Target, the ATP-dependent metalloprotease FtsH from Calothrix sp. PCC 6303 (possibly one domain of it): MQRLLTIIILLTLSGCIQKPVMPRETWEYGRFVQEVKNGKVEKVSLTSDRTTAIVKVKQDPDLKEVSLIQDPNLINILSQNEVDLSILPPSDR
Binder, the starting nanobody, numbered straight along the chain: QVQLVESGGGLVQVGGSLRLSCVVSGSTFDGAIVGWYRQAPGKRREMVADIFGDGDTNYAGSVKGRFTISRDNAKKTSYLQMNNVKPEDTGVYYCRLIGYSSYWGQGTQVTVSS

The site on the target combines a few strands with the loops beside them. Ile54, Leu63 and Leu88 give it a greasy center. Lys43 and Lys56 bring positive charge, with Glu42 and Asp84 as acidic neighbors. A loop running Leu88, Pro89, Pro90, Ser91, Asp92 forms one edge, and Met22 and Arg24 lie on another loop.

The starting binder meets this surface with all three CDRs. In CDR1, Thr28 and Ala32 lie against target Pro89, and Ile33 sits on Ile54 and Leu88. In CDR2, Phe52 covers Lys43, Lys56 and Leu63, while Asp54 and Asp56 form salt bridges with the lysines. In CDR3, Ile98 rests on Ile54 and Leu63, and Tyr100 reaches the proline loop. Structures and outcomes here all come from computation; nothing has been measured at the bench.

Round 1 is I33V + I98F. In the starting design, the first incumbent, binder Ile33 packs against target Ile54 and Leu88, and binder Ile98 against Ile54 and Leu63. The double change is inferior by the score, so the incumbent stays. Val33 keeps Leu88 but loses Ile54, while Phe98 still covers both of its old partners. Binder Arg96 also gains a salt bridge with target Glu65. The smaller valine may fill the greasy center less well, but the pair cannot be separated.

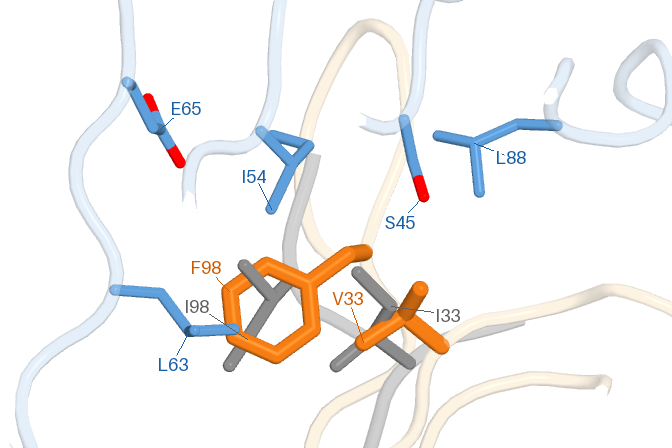
I33V + I98F on the binder, with target Ile54, Leu63, Glu65 and Leu88 among the residues drawn; the old side chains are gray, the new ones orange and the target's blue. Dashes in these pictures mark polar contacts in a single prediction; the description keeps to bonds found in a majority of the models.

Round 2 is G26T + I98V. Binder Gly26 only grazes target Asp92, and Ile98 has the contacts just described. Predicted affinity is about level, and the incumbent is kept. Thr26 now hydrogen-bonds to Asp92, and other CDR1 contacts appear near that residue, while Val98 keeps Ile54 and gives up Leu63. Polar gains at one end may offset the smaller greasy side chain at the other.

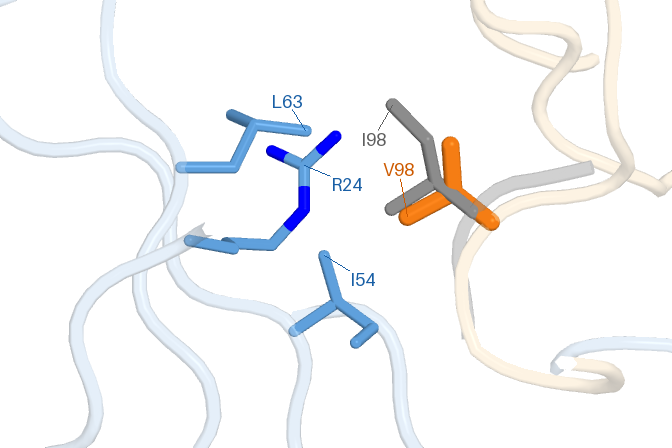
I98V on the binder, beside target Arg24, Ile54 and Leu63.

Round 3 is A32V + F52N. Binder Ala32 sits against target Pro89, and Phe52 spreads over Lys43, Lys56 and Leu63. The variant is a far poorer predicted binder and is dropped. The model gives no trustworthy placement for it, so there are no new contacts to read. Replacing a large aromatic with a small polar side chain over Leu63 is a plausible cost, though A32V may share the blame.

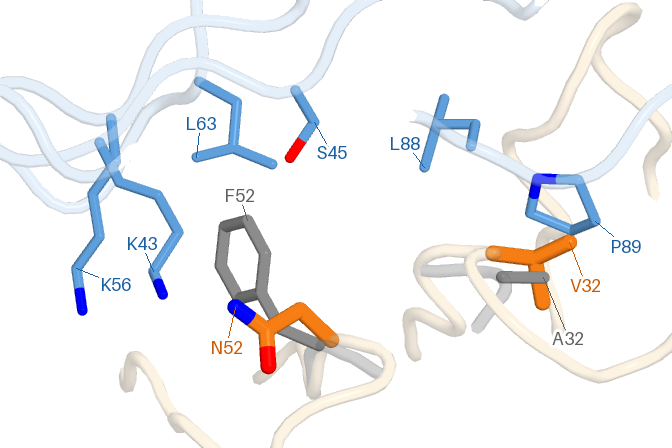
A32V + F52N laid onto the earlier design's pose, with target Lys43, Lys56, Leu63, Leu88 and Pro89 among the residues drawn.

Round 4 is T28S + Y100H. Binder Thr28 touches target Pro89 and hydrogen-bonds to Asp92 through both backbone and side chain. Tyr100 packs on Pro90 and Ser91, and its side chain hydrogen-bonds to the backbone of Pro89. The score hardly moves, and the incumbent remains. Ser28 keeps only Pro89, while His100 now packs on Thr47 and Ser91. Several hydrogen bonds vanish without a visible penalty, which the contacts do not explain.

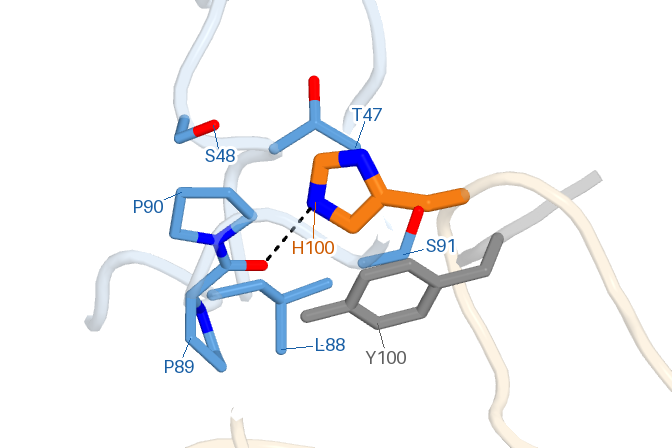
Y100H on the binder, near target Thr47, Leu88, Pro89, Pro90 and Ser91.

Round 5 is N58Q alone. Binder Asn58 packs on target Lys56 and Pro61, and its side chain hydrogen-bonds to the backbone of Pro61. The change is expected to hurt badly, and the incumbent stands. Yet Gln58 keeps all of those contacts and adds Leu63, and binder Tyr37 gains a hydrogen bond to Arg24. Nothing in this contact list accounts for the drop.

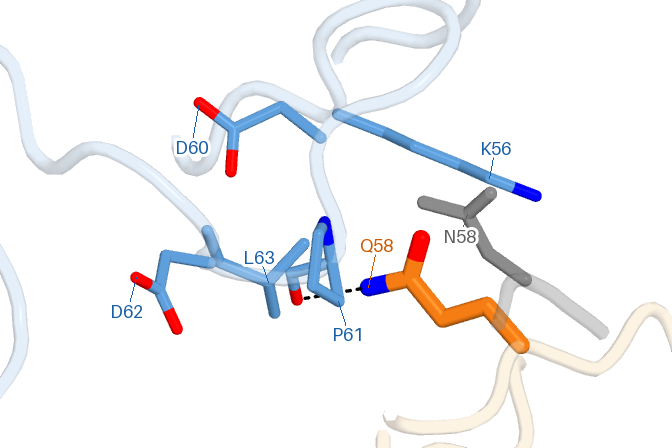
N58Q on the binder, with target Lys56, Asp60, Pro61 and Leu63 among the residues drawn.

Round 6 is D50T. Binder Asp50 packs on target Leu63. By the score the variant is on a par with the incumbent, which is retained. Thr50 makes only marginal contact with Leu63, and binder Trp104 lets go of Met22. The acid at position 50 has no salt bridge in the incumbent, so losing its charge may cost little.

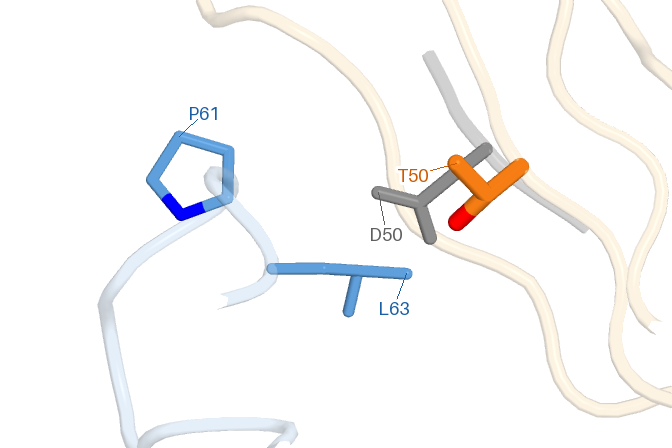
D50T on the binder, beside target Pro61 and Leu63.

Round 7 returns to position 58 with N58K, replacing the same Asn58 contacts with Lys56 and Pro61. Predicted affinity falls, and the change is not carried forward. The binder settles differently: Lys58 packs on Leu63 but lies near target Lys56, and Phe52 loses both lysines. New contacts from Thr28 and Tyr37 do not make up the difference. Two positive charges close together are a likely cost, though N58Q did worse without that clash, so charge cannot be the only concern here.

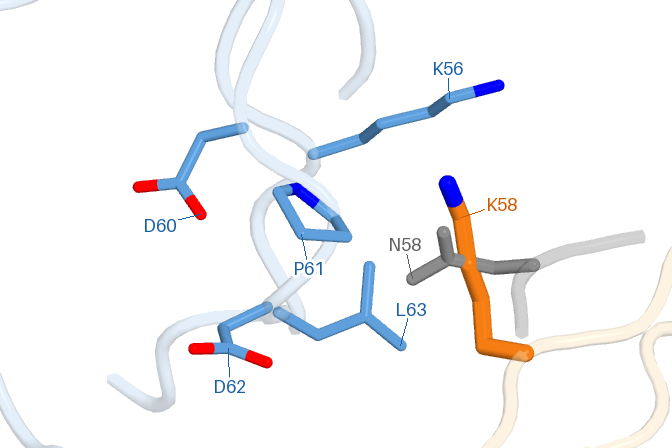
N58K on the binder, with target Lys56, Pro61 and Leu63 among the residues drawn.

Round 8 is G31N. Binder Gly31 has slight contact with target Leu88 and Pro89. The variant is inferior by a wide margin, and the incumbent stays. The binder shifts on the surface: Asn31 only brushes Ile87, Ile98 loses Ile54, and Arg45 and Trp104 both leave Met22. A side chain where there was none may not fit in this close spot.

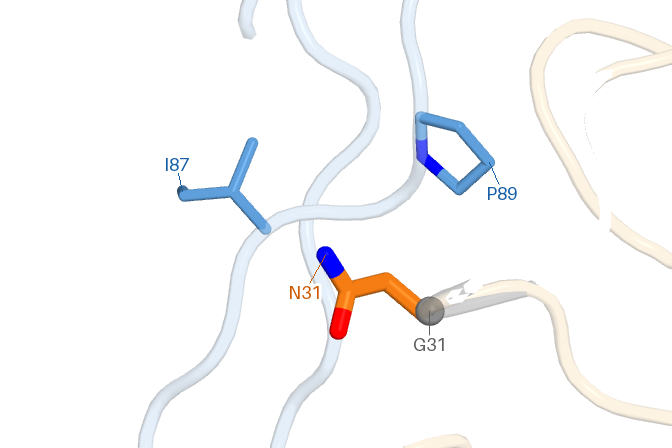
G31N on the binder, near target Ile87 and Pro89.

Round 9 is N58H, once more starting from Asn58 on Lys56 and Pro61. It is neither a better nor a poorer predicted binder to any clear degree, and the incumbent holds. The pose moves again. His58 packs on Leu63 alone, and Asp54 loses its salt bridge with Lys43, but Asp50 gains one with Arg24 and Arg96 gains one with Glu65. The new charge pairs may balance what is lost.

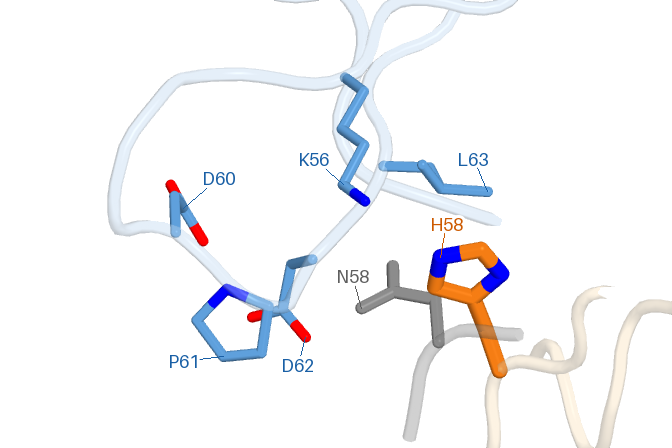
N58H on the binder, with target Lys56, Pro61 and Leu63 among the residues drawn.

Round 10 is Y59I + S102R. Binder Tyr59 touches target Pro61 only lightly, and Ser102 has no lasting contact with the target. The score is essentially unchanged, so the incumbent carries on. Ile59 touches Pro61 just as lightly, and Arg102 finds no partner. Side chains this far from the action would be expected to matter little.

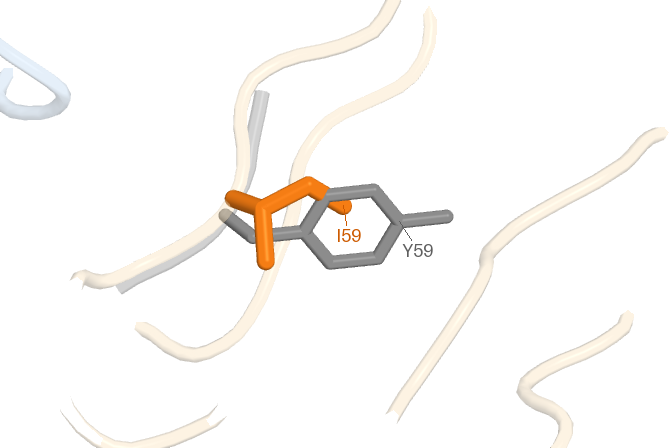
Y59I on the binder, where no target residue is close enough to be drawn.

Round 11 is G26H + S102Y. Binder Gly26 grazes target Asp92, and Ser102 touches nothing for long. The pair is superior by the score and becomes the new incumbent. His26 packs on Asp92 and hydrogen-bonds to it, while Tyr102 has only a faint contact with Val21. The added polar contact at Asp92 may help, but no variant isolates either change.

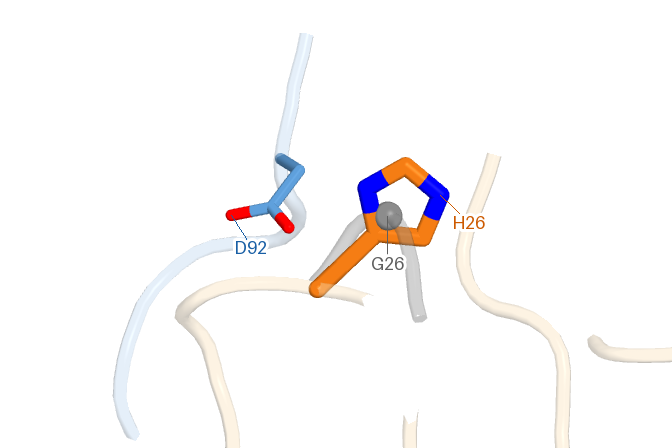
G26H on the binder, beside target Asp92.

Round 12 is T28L + Y59F, made on this new incumbent. Here binder Thr28 has only light contact with target Pro89 and Asp92, and Tyr59 still skims Pro61. The variant is a poorer predicted binder, and the incumbent stays. Leu28 packs more firmly on Pro89 and Phe59 is no closer than before, but Ser27 loses its backbone hydrogen bond to Asp92. Extra grease beside a charged residue may be a poor trade, though Y59F is not ruled out as a contributor.

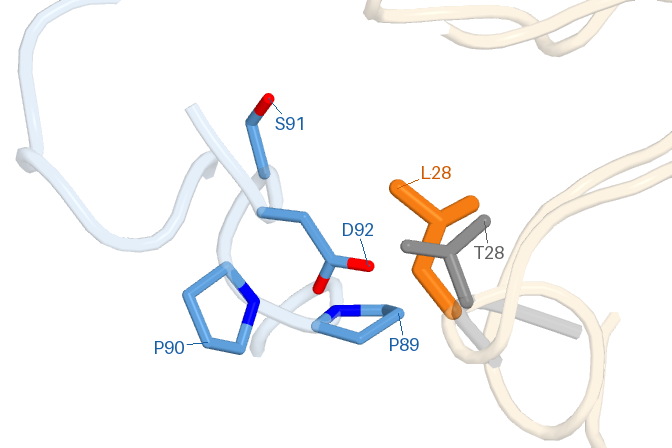
T28L on the binder, near target Pro89, Pro90, Ser91 and Asp92.

Round 13 is Y103S. Binder Tyr103 has no stable contact with the target. Predicted affinity rises, and Y103S joins G26H + S102Y in the incumbent. Ser103 touches nothing either, but its neighbor Tyr102 now makes a side-chain hydrogen bond to the backbone of target Asp92, while Trp104 gives up Met22. The gain may come indirectly, with the smaller residue leaving Tyr102 freer to reach the target.

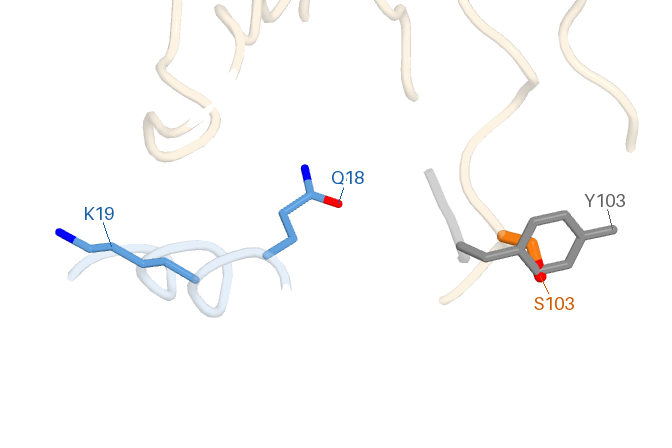
Y103S on the binder, with target Gln18 and Lys19 drawn nearby.

Round 14 is Y59H + Y100W. Binder Tyr59 skims target Pro61; Tyr100 packs on Leu88, Pro89 and Ser91 and hydrogen-bonds to the backbone of Pro89. The double change is expected to hurt severely, and it goes no further. Trp100 keeps that hydrogen bond and covers Pro89, Pro90 and Ser91, but Ile98 loses Leu63, and Ser27 and Tyr102 both lose their hydrogen bonds to Asp92. The bulkier ring may disturb its surroundings, with Y59H an untested partner in the loss.

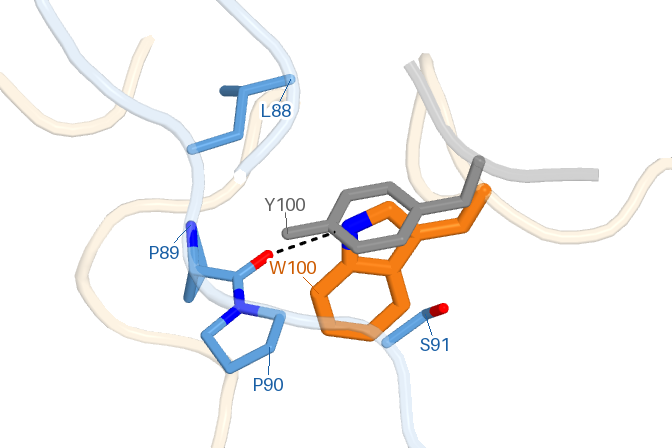
Y100W on the binder, against target Leu88, Pro89, Pro90 and Ser91.

Round 15 is D56E + Y100F. Binder Asp56 forms salt bridges with target Lys43 and Lys56, close to acidic Glu42, and Tyr100 has the contacts just listed. The result is far inferior by the score, and the incumbent is untouched. Glu56 keeps only the Lys43 salt bridge and now lies near Asp84 as well as Glu42. Phe100 packs on Pro90 and Ser91 without a hydrogen bond, and those from Ser27 and Tyr102 to Asp92 are lost. Weaker charge pairing at position 56 is a reasonable suspect, but the two changes fall together.

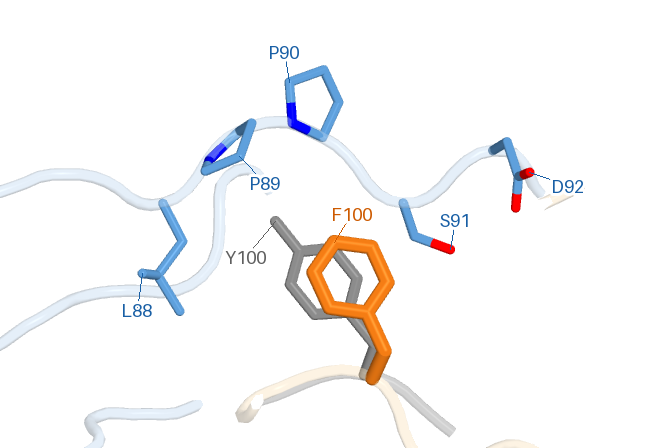
Y100F on the binder, with target Leu88, Pro89, Pro90, Ser91 and Asp92.

Round 16 is Y59F + I98Q. Binder Tyr59 lightly touches target Pro61, and Ile98 now packs on Arg24, Ile54 and Leu63. Predicted affinity drops, and the incumbent remains. Phe59 changes little at the surface, whereas Gln98 holds on to Leu63 alone, and the Tyr102 hydrogen bond disappears. A polar side chain probably suits this greasy patch less well than isoleucine.

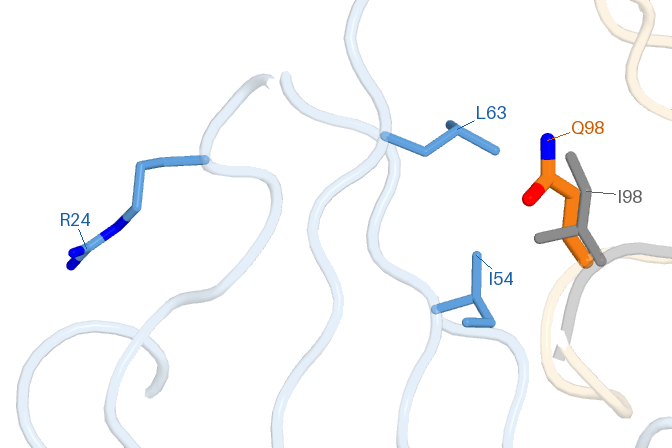
I98Q on the binder, beside target Arg24, Ile54 and Leu63.

Round 17 is D56N + Y100H. Binder Asp56 again starts with its two lysine salt bridges, and Tyr100 with its place on the proline loop. This is a much poorer predicted binder, and the incumbent stays. Asn56 has a single hydrogen bond to Lys56 in place of both salt bridges. His100 keeps the bond to the backbone of Pro89 and packs on Pro89 and Ser91, so the loss of negative charge at position 56 looks the likelier cause, though it is not isolated.

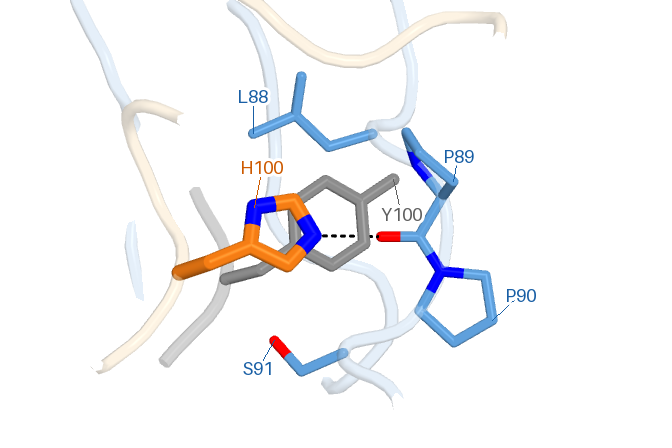
Y100H on the later binder, against target Leu88, Pro89, Pro90 and Ser91.

Round 18 is S27H. Binder Ser27 hydrogen-bonds to target Asp92 through its backbone. The change leaves the score about where it was, and the incumbent is kept. His27 packs on Asp92 instead, and the backbone hydrogen bond is gone. One contact with the same residue may simply stand in for the other.

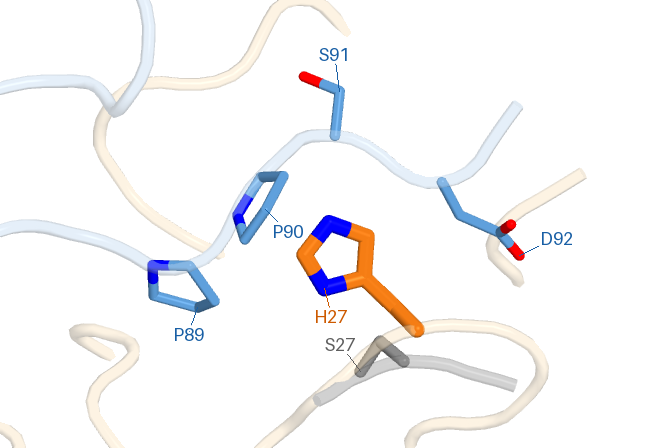
S27H on the binder, near target Pro89, Pro90, Ser91 and Asp92.

Round 19 is D54W. Binder Asp54 forms a salt bridge with target Lys43, with Asp84 nearby as an unfavorable like charge. The variant is far inferior by the score and is not adopted. No reliable placement emerges, so its contacts cannot be described. Trading an acid for a large neutral ring removes the partner of Lys43, which is a likely part of the loss.

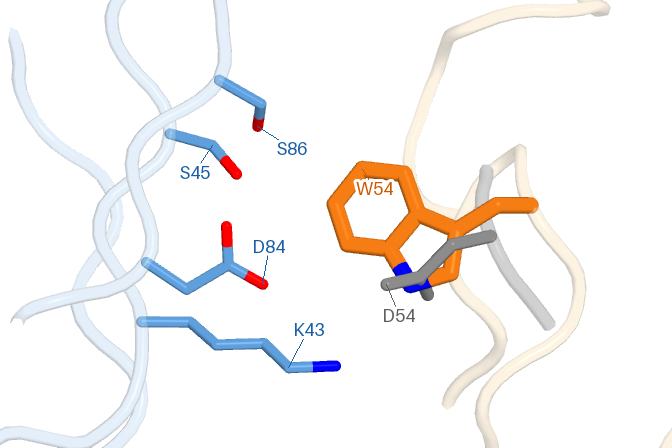
D54W on the binder, with target Lys43, Ser45, Asp84 and Ser86.

The incumbent after this round is the overall best: the starting binder plus G26H, S102Y and Y103S. It is predicted to bind far better than the start, and its modelled interface is confident.

Final binder: QVQLVESGGGLVQVGGSLRLSCVVSHSTFDGAIVGWYRQAPGKRREMVADIFGDGDTNYAGSVKGRFTISRDNAKKTSYLQMNNVKPEDTGVYYCRLIGYSYSWGQGTQVTVSS

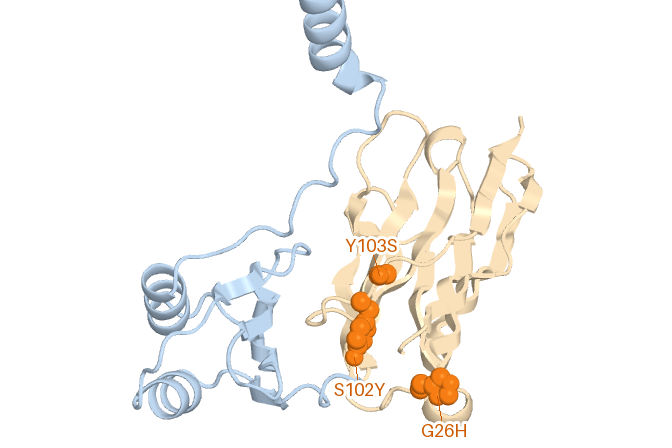
The whole final complex, with the target pale blue, the binder pale orange and the side chains that differ from the start shown as orange spheres.

What this target wants, as far as the predictions show, is a greasy center framed by well-placed acids. Binder position 98 favors a branched aliphatic side chain over target Ile54 and Leu63: isoleucine holds, valine comes out even alongside G26T, and the pairs carrying phenylalanine or glutamine fall. Isoleucine at 33 and phenylalanine at 52 belong to the same core, though their replacements were tested only in pairs.

Around the core, the predictions favor aspartate at 54 and 56, facing Lys43 and Lys56. D54W alone is very costly, and both pairs that alter Asp56 fail heavily. Asp50 is less demanding, since threonine does about as well. At position 58, asparagine is the safe choice: histidine is tolerated, lysine hurts and glutamine hurts more, for reasons the contacts leave open.

Along the proline loop, tyrosine at 100 is favored in the final setting. Tryptophan, phenylalanine and histidine all appear there in losing pairs, although histidine was neutral with T28S in the starting design. Near Asp92, polar side chains look welcome, with histidine at 26 and tyrosine at 102 arriving together in a gain and serine at 103 adding another. His26 makes no listed contact in the final model, so its own share is uncertain. Glycine is best left at 31, and leucine at 28 is a doubtful choice. Position 59 has little contact with the target and offers no clear lesson.